# Changing a nanobody against Actin-related protein 2/3 complex subunit 3

The target is Actin-related protein 2/3 complex subunit 3, from Rhabditida.

Target sequence: MPAYHSKFDTEIRVLPLGNTNMGKLPIRTNFKGPAPQTTQEDIIDEALNYFKPNIFFREFEIKGPADRTLIYLIFYITECLRKLQKSPNKIAGQKDLNALALSHLLPIPGENGFPLNSMYKAPQSKPDEDEMRAYLQQIRQELGVRLCELAFPDPQDRPSKWWLCFSRRRFMDKGLVGQGVNL

Starting nanobody, numbered sequentially along the chain: QVQLVETGGGLVQAGGSLRLSCAASGRTDDLFLMAWFRQAPGTEREFVALIFYDGITRYADSVKGRFVISRDNDKNMAYLQMNSLKSEDTAIYYCGALDIDDLPYIESLYDLSYWGQGTQVTVSS

Predicted structure:
């Protein structure tokens, strides 16, 4: 079974976040942050579309800087789904995922708890670190909004079981938050 | 307890088309995904295509652009439209399905909950 890697690593020149090996991809968003803007399909669309087939891999070869951003977003989707387990409706889910997106407890490359420190370069200066935190927050905010559109086909009901069934699954047996830790 | 039955196999000339059907019966309310796999003589079973309950699809590289998987949740059917067939597509085609309750316990998509008995597709040159 082939893994699904980001097409952006082969279709465009991916600019890195600062001096790291993680891609700074354009996104379609109204959230403030450093991401370049686009009106086209973006890395967040890829993450949501590739999540279900990719979540089954225990090992995943990184093909480039856009893949590193895709992998981060897949990890983040798993955290979103854990949060959504207790959401009674879409409005509550949107509130819960917005709080998660703004959390200061989510690690970045180089910090204790980031699951793939051996494969990601840490930011080497405070300005690069600040840009990475702002970018990752921006993509988390946008992803949370789009995920709620998908996970709550009826906005008055709990999230779809077809998303929540992944709430205990860990991509590559790793996560952005330690097992059993709630944010 | 789900039973899967494939139909639509047969003999076709290279460049031709076939449509396979997979009918699911029994307790079908929780089928998270349906998939097509194939096995040629002397080879391992290989992934062809899958479709999730919500319509998201994935394909093996060898069939991308030629095959289209679809699903009718109301009829408990999955379909594989096979176009531009090649001799290397000759195989027994198996329908598989994953019960959502088995999802936490599988190690790969080869560990599907249910399998059909298969239907032969033969592509002649």
């Amino acid at each position: 079974m082939p893994a699904y890697h980001s097409k952006f690593d082969t279709e465009i020149r991916v600019l890195p976040l600062g001096n790291t090996n993680m891609g700074k991809l354009p996104i379609r968003t109204n959230f403030k942050g450093p991401a370049p803007q686009t009106t086209q399909e973006d890395i967040i669309d890829e993450a949501l579309n590739y999540f279900k087939p990719n979540i089954f891999f225990r090992e995943f070869e990184i093909k480039g800087p856009a893949d590193r951003t895709l992998i981060y977003l897949i990890f983040y989707i798993t955290e979103c789904l854990r949060k959504l387990q207790k959401s009674p409706n879409k409005i509550a889910g949107q509130k819960d995922l917005n709080a998660l997106a703004l959390s200061h407890l989510l690690p970045i490359p180089g910090e204790n708890g980031f699951p793939l420190n051996s494969m990601y370069k840490a930011p080497q200066s405070k300005p690069d670190e600040d840009e990475m935190r702002a970018y990752l927050q921006q993509i988390r905010q946008e992803l949370g909004v789009r995920l709620c559109e998908l996970a709550f086909p009826d906005p008055q009901d709990r999230p779809s079981k077809w998303w929540l069934c992944f709430s205990r699954r860990r991509f590559m047996d790793k996560g952005l938050v330690g097992q059993g830790v709630n944010l | 307890q789900v039973q899967l039955v494939e139909t639509g196999g047969g003999l076709v000339q290279a460049g031709g088309s076939l449509r396979l059907s997979c009918a699911a019966s029994g307790r079908t309310d929780d089928l998270f995904l349906m998939a097509w796999f194939r096995q040629a003589p002397g080879t391992e079973r290989e992934f062809v295509a899958l479709i999730f309950y919500d319509g998201i699809t994935r394909y093996a590289d060898s069939v991308k652009g030629r095959f289209v998987i679809s699903r009718d949740n109301d009829k408990n059917m999955a379909y594989l439209q096979m176009n531009s067939l090649k001799s290397e597509d000759t195989a027994i085609y198996y329908c598989g399905a994953l019960d959502i309750d088995d999802l936490p316990y599988i190690e790969s998509l080869y560990d599907l909950s249910y399998w059909g008995q298969g239907t032969q597709v033969t592509v002649s040159s």

All structures and binding changes described here are computational predictions, and none has been confirmed by measurement.

## Leu50Ile + Tyr53Leu + Ile106Ser

This mutant is predicted to diminish binding relative to the starting design, which remains the baseline. In that design, CDR2 residues Leu50 and Tyr53 rest against the target's Met1 and Trp162, respectively. Ile106, in CDR3, meets the target's Phe56 and forms a backbone hydrogen bond to its Arg169.

The mutant cannot be placed reliably on the target, so its contacts are unknown. Losing an aromatic ring at 53 or a hydrophobic side chain at 106 could be costly, but the three changes cannot be judged separately.

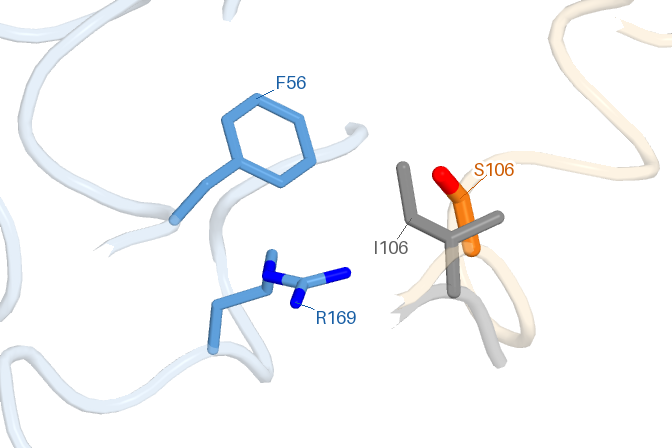
Close-up of Ile106Ser with the target's Phe56 and Arg169, showing the old side chain in gray, the new one in orange and target residues in blue. These views use one predicted model apiece and draw its polar contacts as dashes; the text counts only contacts that most of the models share.

## Asp29Glu

Asp29Glu is predicted to leave binding about the same, and the baseline stands. This CDR1 residue only grazes the target's Lys161 and Trp162, whether it is aspartate or glutamate. The extra methylene preserves the negative charge and finds no new partner, which fits the neutral result.

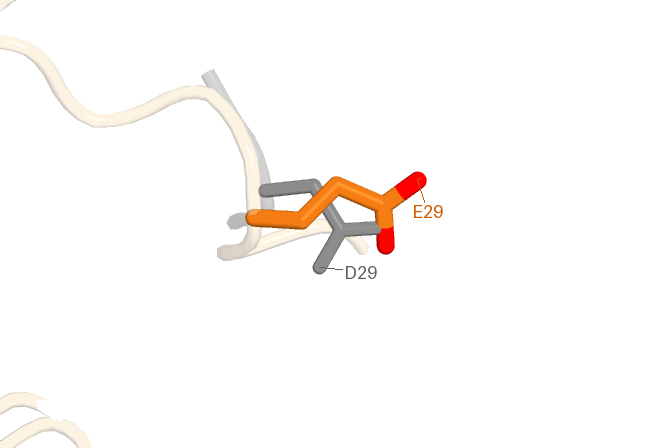
Close-up of Asp29Glu, with no target residue near enough to be drawn.

## Phe32Tyr

Changing Phe32 to tyrosine is predicted to diminish binding, so the baseline keeps its phenylalanine. That CDR1 ring lies against a hydrophobic patch formed by the target's Trp162, Cys165 and Phe166.

With tyrosine, the model finds no dependable binding arrangement. The only addition is a hydroxyl group, which suggests that the patch has little room for a longer side chain or little to offer a polar tip.

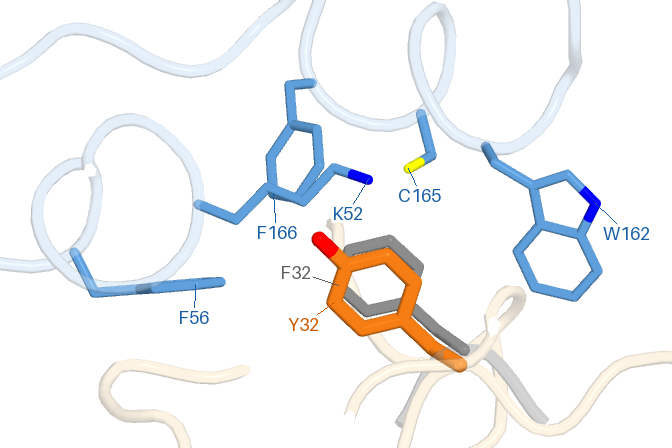
Close-up of Phe32Tyr with the target's Lys52, Phe56, Trp162, Cys165 and Phe166.

## Tyr59Lys

Predicted binding holds roughly steady with Tyr59Lys, and the change is not kept. Tyr59, in CDR2, forms a hydrogen bond to the target's Tyr4 through its own backbone, and lysine does the same. A main-chain contact can survive very different side chains, which probably explains why trading a ring for a positive charge matters so little.

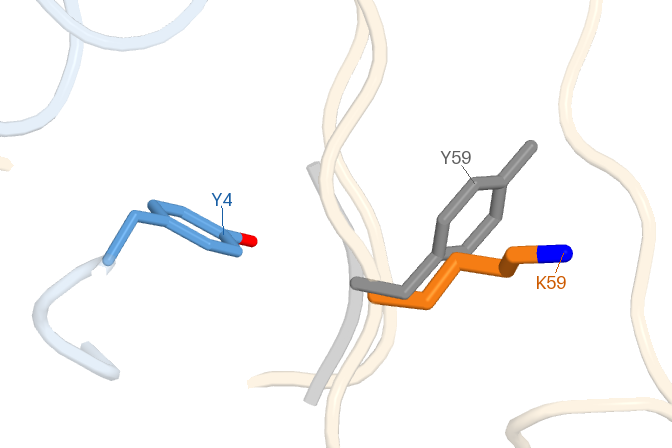
Close-up of Tyr59Lys with the target's Tyr4.

## Asp30Asn + Arg58Asn + Glu107Arg

Together, these changes are predicted to boost binding, and the mutant becomes the baseline. In CDR1, Asp30's salt bridge to the target's Lys161 gives way to a hydrogen bond from Asn30.

The larger rearrangement is in CDR2. The binder's Arg58 lies along the target's Tyr4, Asn49, Tyr50 and Pro53, with a hydrogen bond to the Asn49 backbone. The shorter Asn58 instead contacts the target's Met1 and Tyr4 and bonds to the backbone of its Pro2. Next door, the binder's Thr57 gains a backbone hydrogen bond to that same Tyr4.

In CDR3, Glu107 only skims the target's Phe56 and Arg58, while Arg107 puts a positive charge near that target arginine, normally an unfavorable pairing. A better fit to the target's N-terminus may outweigh this, though no change is tested alone.

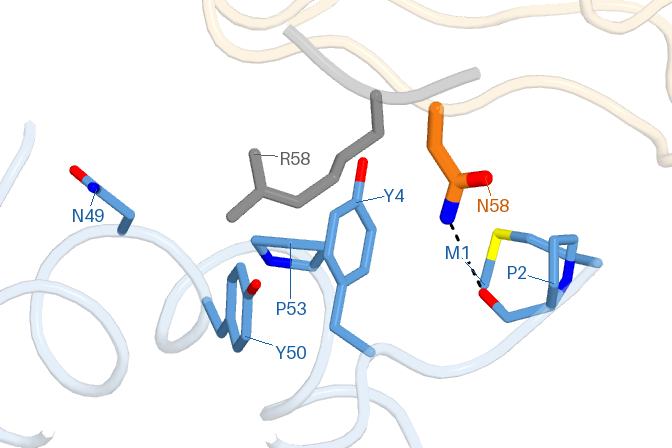
Close-up of the binder's Arg58Asn with the target's Met1, Pro2, Tyr4, Asn49, Tyr50 and Pro53.

## Phe32Leu

Phe32Leu is predicted to boost binding substantially, and it joins the baseline. Leucine contacts the same target residues as phenylalanine: Trp162, Cys165 and Phe166. The gains appear elsewhere, as the binder's Leu33 and Leu98 reach the target's Phe56, and the binder's Phe52 reaches its Phe166.

A likely explanation is that a smaller hydrophobic side chain still covers the patch while letting the surrounding loops settle closer. That also fits the poor result with the larger, more polar tyrosine.

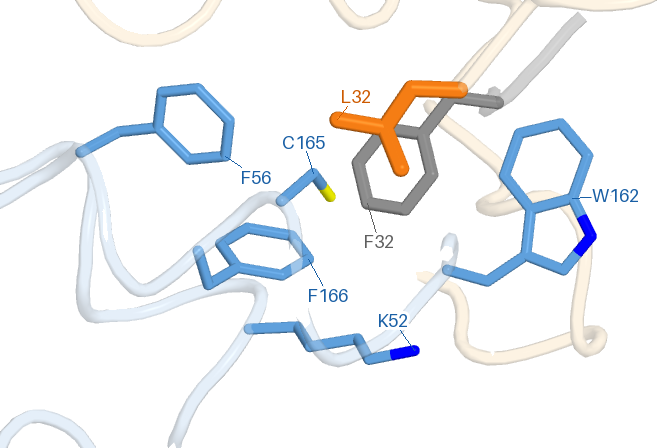
Close-up of Phe32Leu with the target's Lys52, Phe56, Trp162, Cys165 and Phe166.

## Leu32Ile + Phe52Asp + Tyr53Gln

This combination is predicted to diminish binding sharply and is set aside. Ile32 retains leucine's partners, and Gln53 still meets the target's Trp162. The clearest difference is at 52 in CDR2, where phenylalanine spans the target's Lys52, Pro53, Phe56 and Phe166. Aspartate keeps only the lysine, with which it forms a salt bridge.

The binder's Asp54 and Ile56 pick up the target's Trp163, and its Tyr59 regains the backbone bond to Tyr4. However, Asp29 loses its backbone bond to the target's Lys161, and Leu33 and Ile56 leave the target's Phe56 and Pro53, respectively. The new contacts may be poor compensation for lost hydrophobic coverage, although any of the changes could contribute.

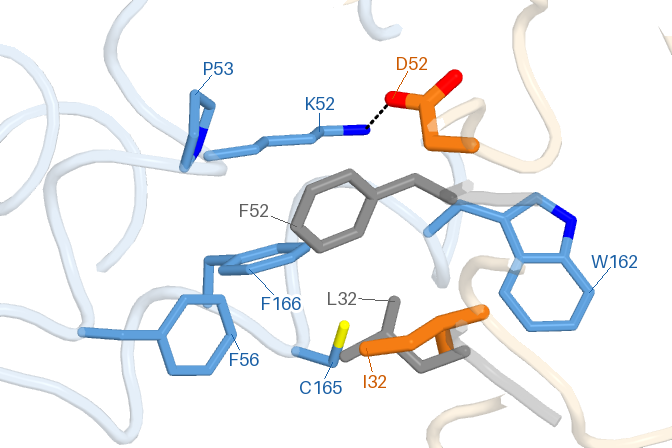
Close-up of Leu32Ile and Phe52Asp with the target's Lys52, Pro53, Phe56, Trp162, Cys165 and Phe166.

## Asp54Trp + Tyr59Phe + Leu103Phe

These three aromatic replacements are predicted to diminish binding greatly, leaving the baseline as it is. In CDR2, Trp54 gives up aspartate's salt bridge to the target's Lys52 and lies against that lysine, Trp162 and Phe166. Position 59 only brushes the target's Pro2 with either ring.

In CDR3, Phe103 keeps leucine's contacts with the target's Phe56, Cys165, Phe166 and Arg169, including the backbone bond to Arg169, and adds Ile55. Meanwhile, the binder's Leu32 loses the target's Cys165, and its Phe52 loses Phe166. The bulkier side chains may be displacing well-seated neighbors, and the missing salt bridge could add to the cost.

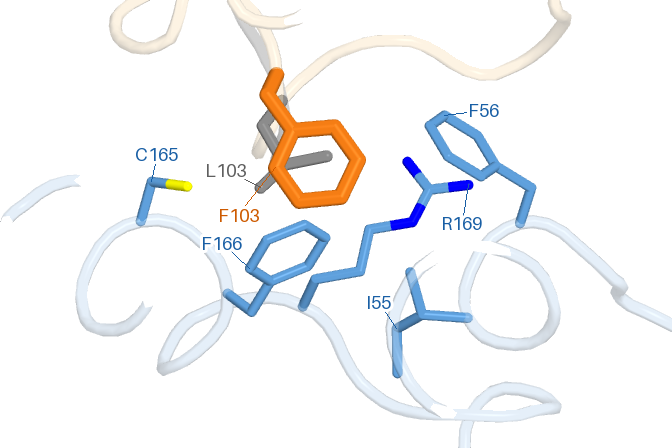
Close-up of Leu103Phe with the target's Ile55, Phe56, Cys165, Phe166 and Arg169.

## Leu50Tyr + Phe52Val

This CDR2 pair is predicted to have little net effect on binding and is not carried forward. Val52 gives up phenylalanine's broad coverage and just brushes the target's Lys52. Tyr50 extends leucine's faint contact with the target's Met1 to equally faint ones with Lys52, Pro53 and Phe56.

The binder's Asp54 also settles against the target's Lys52, and its Tyr110 gains Met1 as Asn58 loses it. Tyrosine may partly fill the space left by phenylalanine, so a ring at 52 seems dispensable in at least this setting.

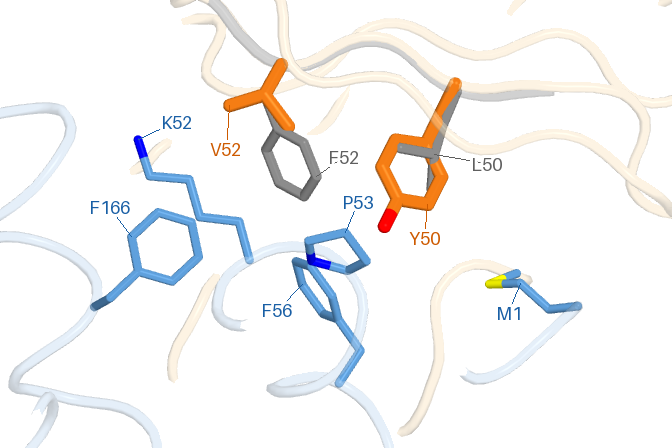
Close-up of Phe52Val and Leu50Tyr with the target's Met1, Lys52, Pro53, Phe56 and Phe166.

## Asn30Leu + Leu32Met

Asn30Leu + Leu32Met is predicted to diminish binding, and both CDR1 changes are dropped. Leucine cannot make asparagine's side-chain hydrogen bond to the target's Lys161, and it only skims that lysine and Trp162. The binder's Asp29 loses its backbone bond to Lys161 too.

Met32 still reaches the target's Trp162 and Phe166 but misses Cys165. Weaker polar anchoring and a poorer fit by the unbranched methionine are both plausible causes.

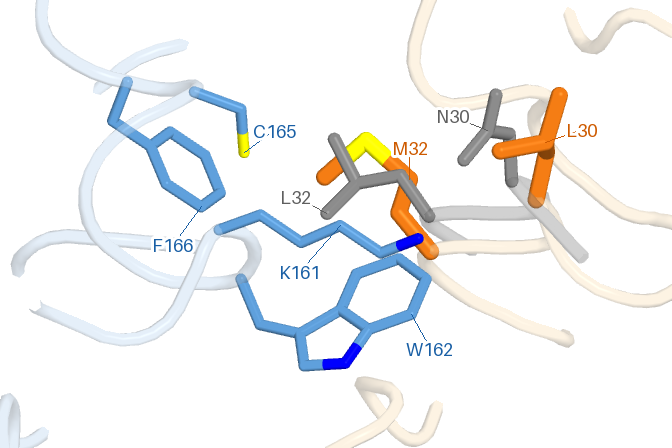
Close-up of Leu32Met and Asn30Leu with the target's Lys161, Trp162, Cys165 and Phe166.

## Leu31Ile + Leu32Lys + Tyr59Phe

Here the changes are predicted to diminish binding steeply, so the baseline holds. Ile31 loses leucine's marginal contact with the target's Trp162, and position 59 stays at the fringe of its Pro2. Lys32 keeps Trp162 but lets go of the target's Cys165 and Phe166.

Other CDR1 contacts go as well: Asp29 and Asn30 lose their bonds to the target's Lys161, and Leu33 leaves its Phe56. Placing a charge on the hydrophobic patch is the likeliest cause, although the lysine is not tested alone.

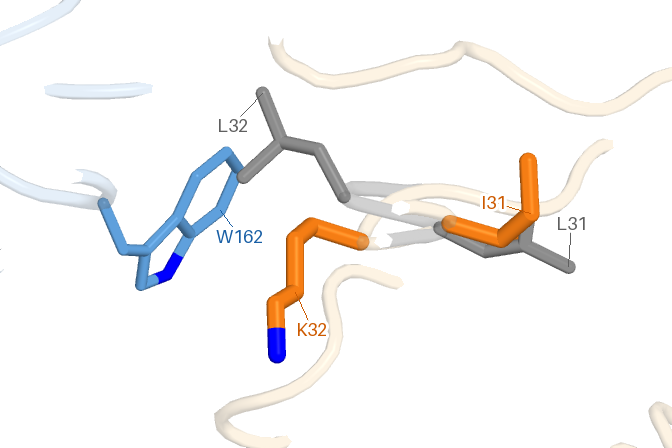
Close-up of Leu32Lys and Leu31Ile with the target's Trp162, with the old binder laid onto the new pose.

## Leu33Trp + Tyr53Asp + Leu109Arg

This mutant is predicted to diminish binding markedly and is not adopted. Trp33 meets the target's Phe56 as leucine does. Asp53 keeps tyrosine's contact with the target's Trp162 and adds a salt bridge to its Lys52. In CDR3, Leu109 bridges the target's Met1 and Phe56, whereas Arg109 contacts Met1 and Phe57.

The binder's Ile56 gains the target's Asn49, and Asn58 gains a hydrogen bond to its Tyr4. But the binder's Phe52 and Leu98 both lose the target's Phe56, and Phe52 also loses Phe166. Extra bulk at 33 or charge at 109 may disrupt the hydrophobic cluster around Phe56.

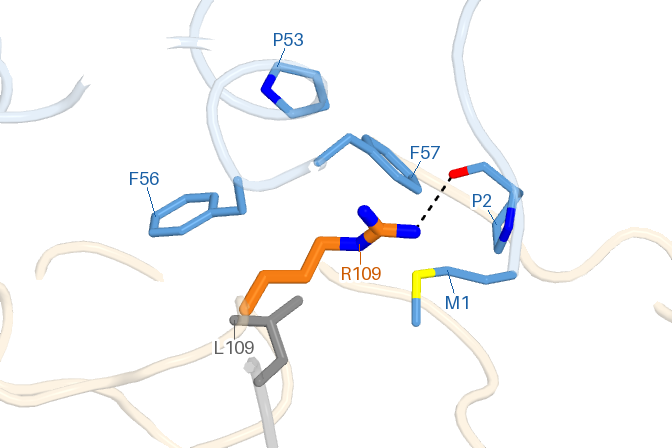
Close-up of Leu109Arg with the target's Met1, Pro2, Pro53, Phe56 and Phe57.

## Asp29Met + Phe52Tyr

The pairing of Met29 and Tyr52 is predicted to diminish binding considerably, and the baseline keeps neither. Met29 makes no lasting target contact, losing aspartate's backbone bond to the target's Lys161. Tyr52 retains the target's Lys52, Pro53 and Phe166 but loses Phe56.

The binder's Asn30 also releases Lys161, and Leu32 leaves the target's Trp162 and Cys165. The binder's Leu31 and Asp54 take up contact with Trp162, and Asn58 bonds to the target's Tyr4. CDR1 appears to slip out of position, though either change could be responsible.

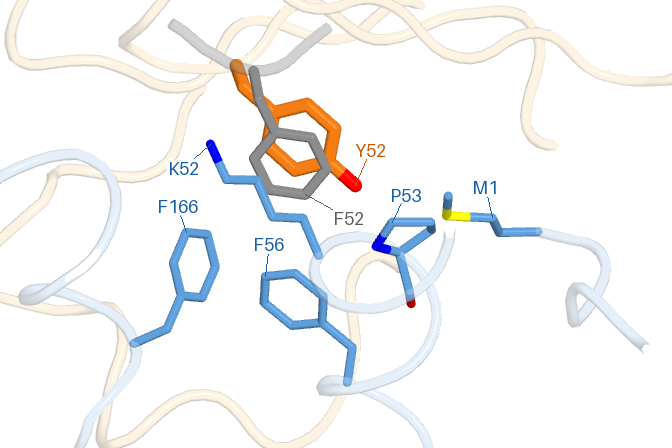
Close-up of Phe52Tyr with the target's Met1, Lys52, Pro53, Phe56 and Phe166.

## Thr57Asn + Leu109Ile

Thr57Asn + Leu109Ile is predicted to boost binding, making this mutant the new baseline. In CDR2, Asn57 keeps threonine's backbone hydrogen bond to the target's Tyr4. In CDR3, Ile109 stays against the target's Met1 and Phe56, preserving the hydrophobic character of leucine.

The partners are unchanged, so the contacts do not explain the gain or show which change provides it.

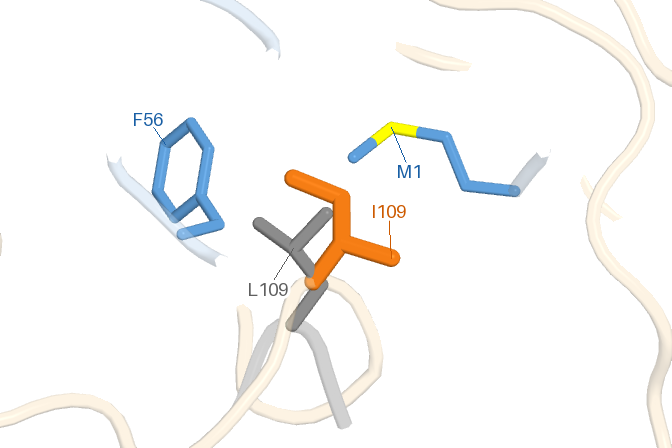
Close-up of Leu109Ile with the target's Met1 and Phe56.

## Leu98Arg

On its own, Leu98Arg is predicted to diminish binding by a wide margin, so leucine stays. Leu98, in CDR3, rests against the target's Phe56, while arginine finds no stable partner on the target.

The binder's Leu33 also loses Phe56, and its Asp101 loses a salt bridge to the target's Arg168. A new contact between the binder's Tyr110 and the target's Met1 evidently does not compensate. A long, charged side chain seems to fit this cluster poorly and to unsettle its neighbors.

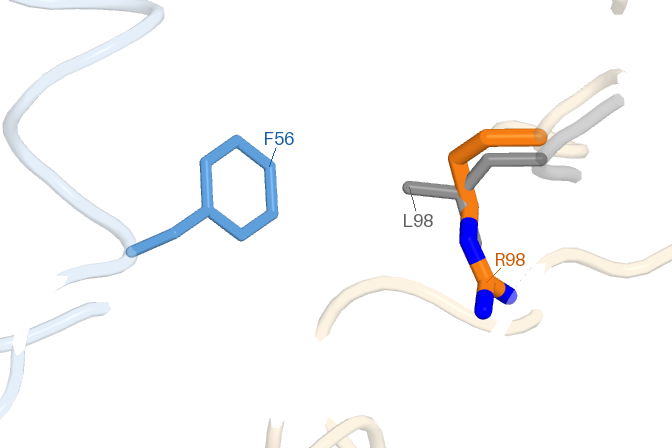
Close-up of Leu98Arg with the target's Phe56.

## The final design

The best design overall carries Asp30Asn + Phe32Leu + Thr57Asn + Arg58Asn + Glu107Arg + Leu109Ile. It is predicted to bind much better than the starting nanobody, and its interface is modelled with confidence.

Final sequence: QVQLVETGGGLVQAGGSLRLSCAASGRTDNLLLMAWFRQAPGTEREFVALIFYDGINNYADSVKGRFVISRDNDKNMAYLQMNSLKSEDTAIYYCGALDIDDLPYIRSIYDLSYWGQGTQVTVSS

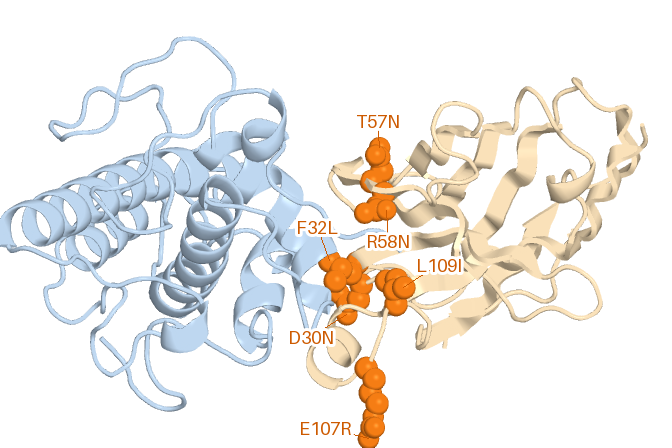
The whole final complex, with the target in pale blue, the binder in pale orange and side chains that differ from the start as orange spheres.

## What this target wants from a binder

The predictions favor close hydrophobic coverage of the target's Phe56 and its Trp162, Cys165 and Phe166 patch. Leucine at binder position 32 has the clearest support, with Tyr53, Ile100 and Leu103 sharing that patch. The binder's Leu33, Phe52, Leu98, Leu103, Ile106 and Ile109 surround Phe56. Most of these are medium-sized aliphatic residues, and leucine at 98 is strongly preferred over arginine.

Around this core, the best design places polar contacts: Asp29 and Asn30 to the target's Lys161, Asp54 to its Lys52, Asp101 to its Arg168, and the backbones of 103 and 106 to its Arg169. Asparagines at 57 and 58 engage the target's N-terminus, while Phe47, Leu50 and Ile109 cover its Met1. Many of these residues are never changed alone, so their individual value is less certain.

The predictions argue against arginine at 98 and tyrosine at 32. More tentatively, they disfavor charge at binder positions 32, 52 and 109, extra bulk at 33, 54 and 103, and hydrophobic replacements at 29 and 30. New salt bridges or added contacts do not rescue the mutants that break up the hydrophobic core.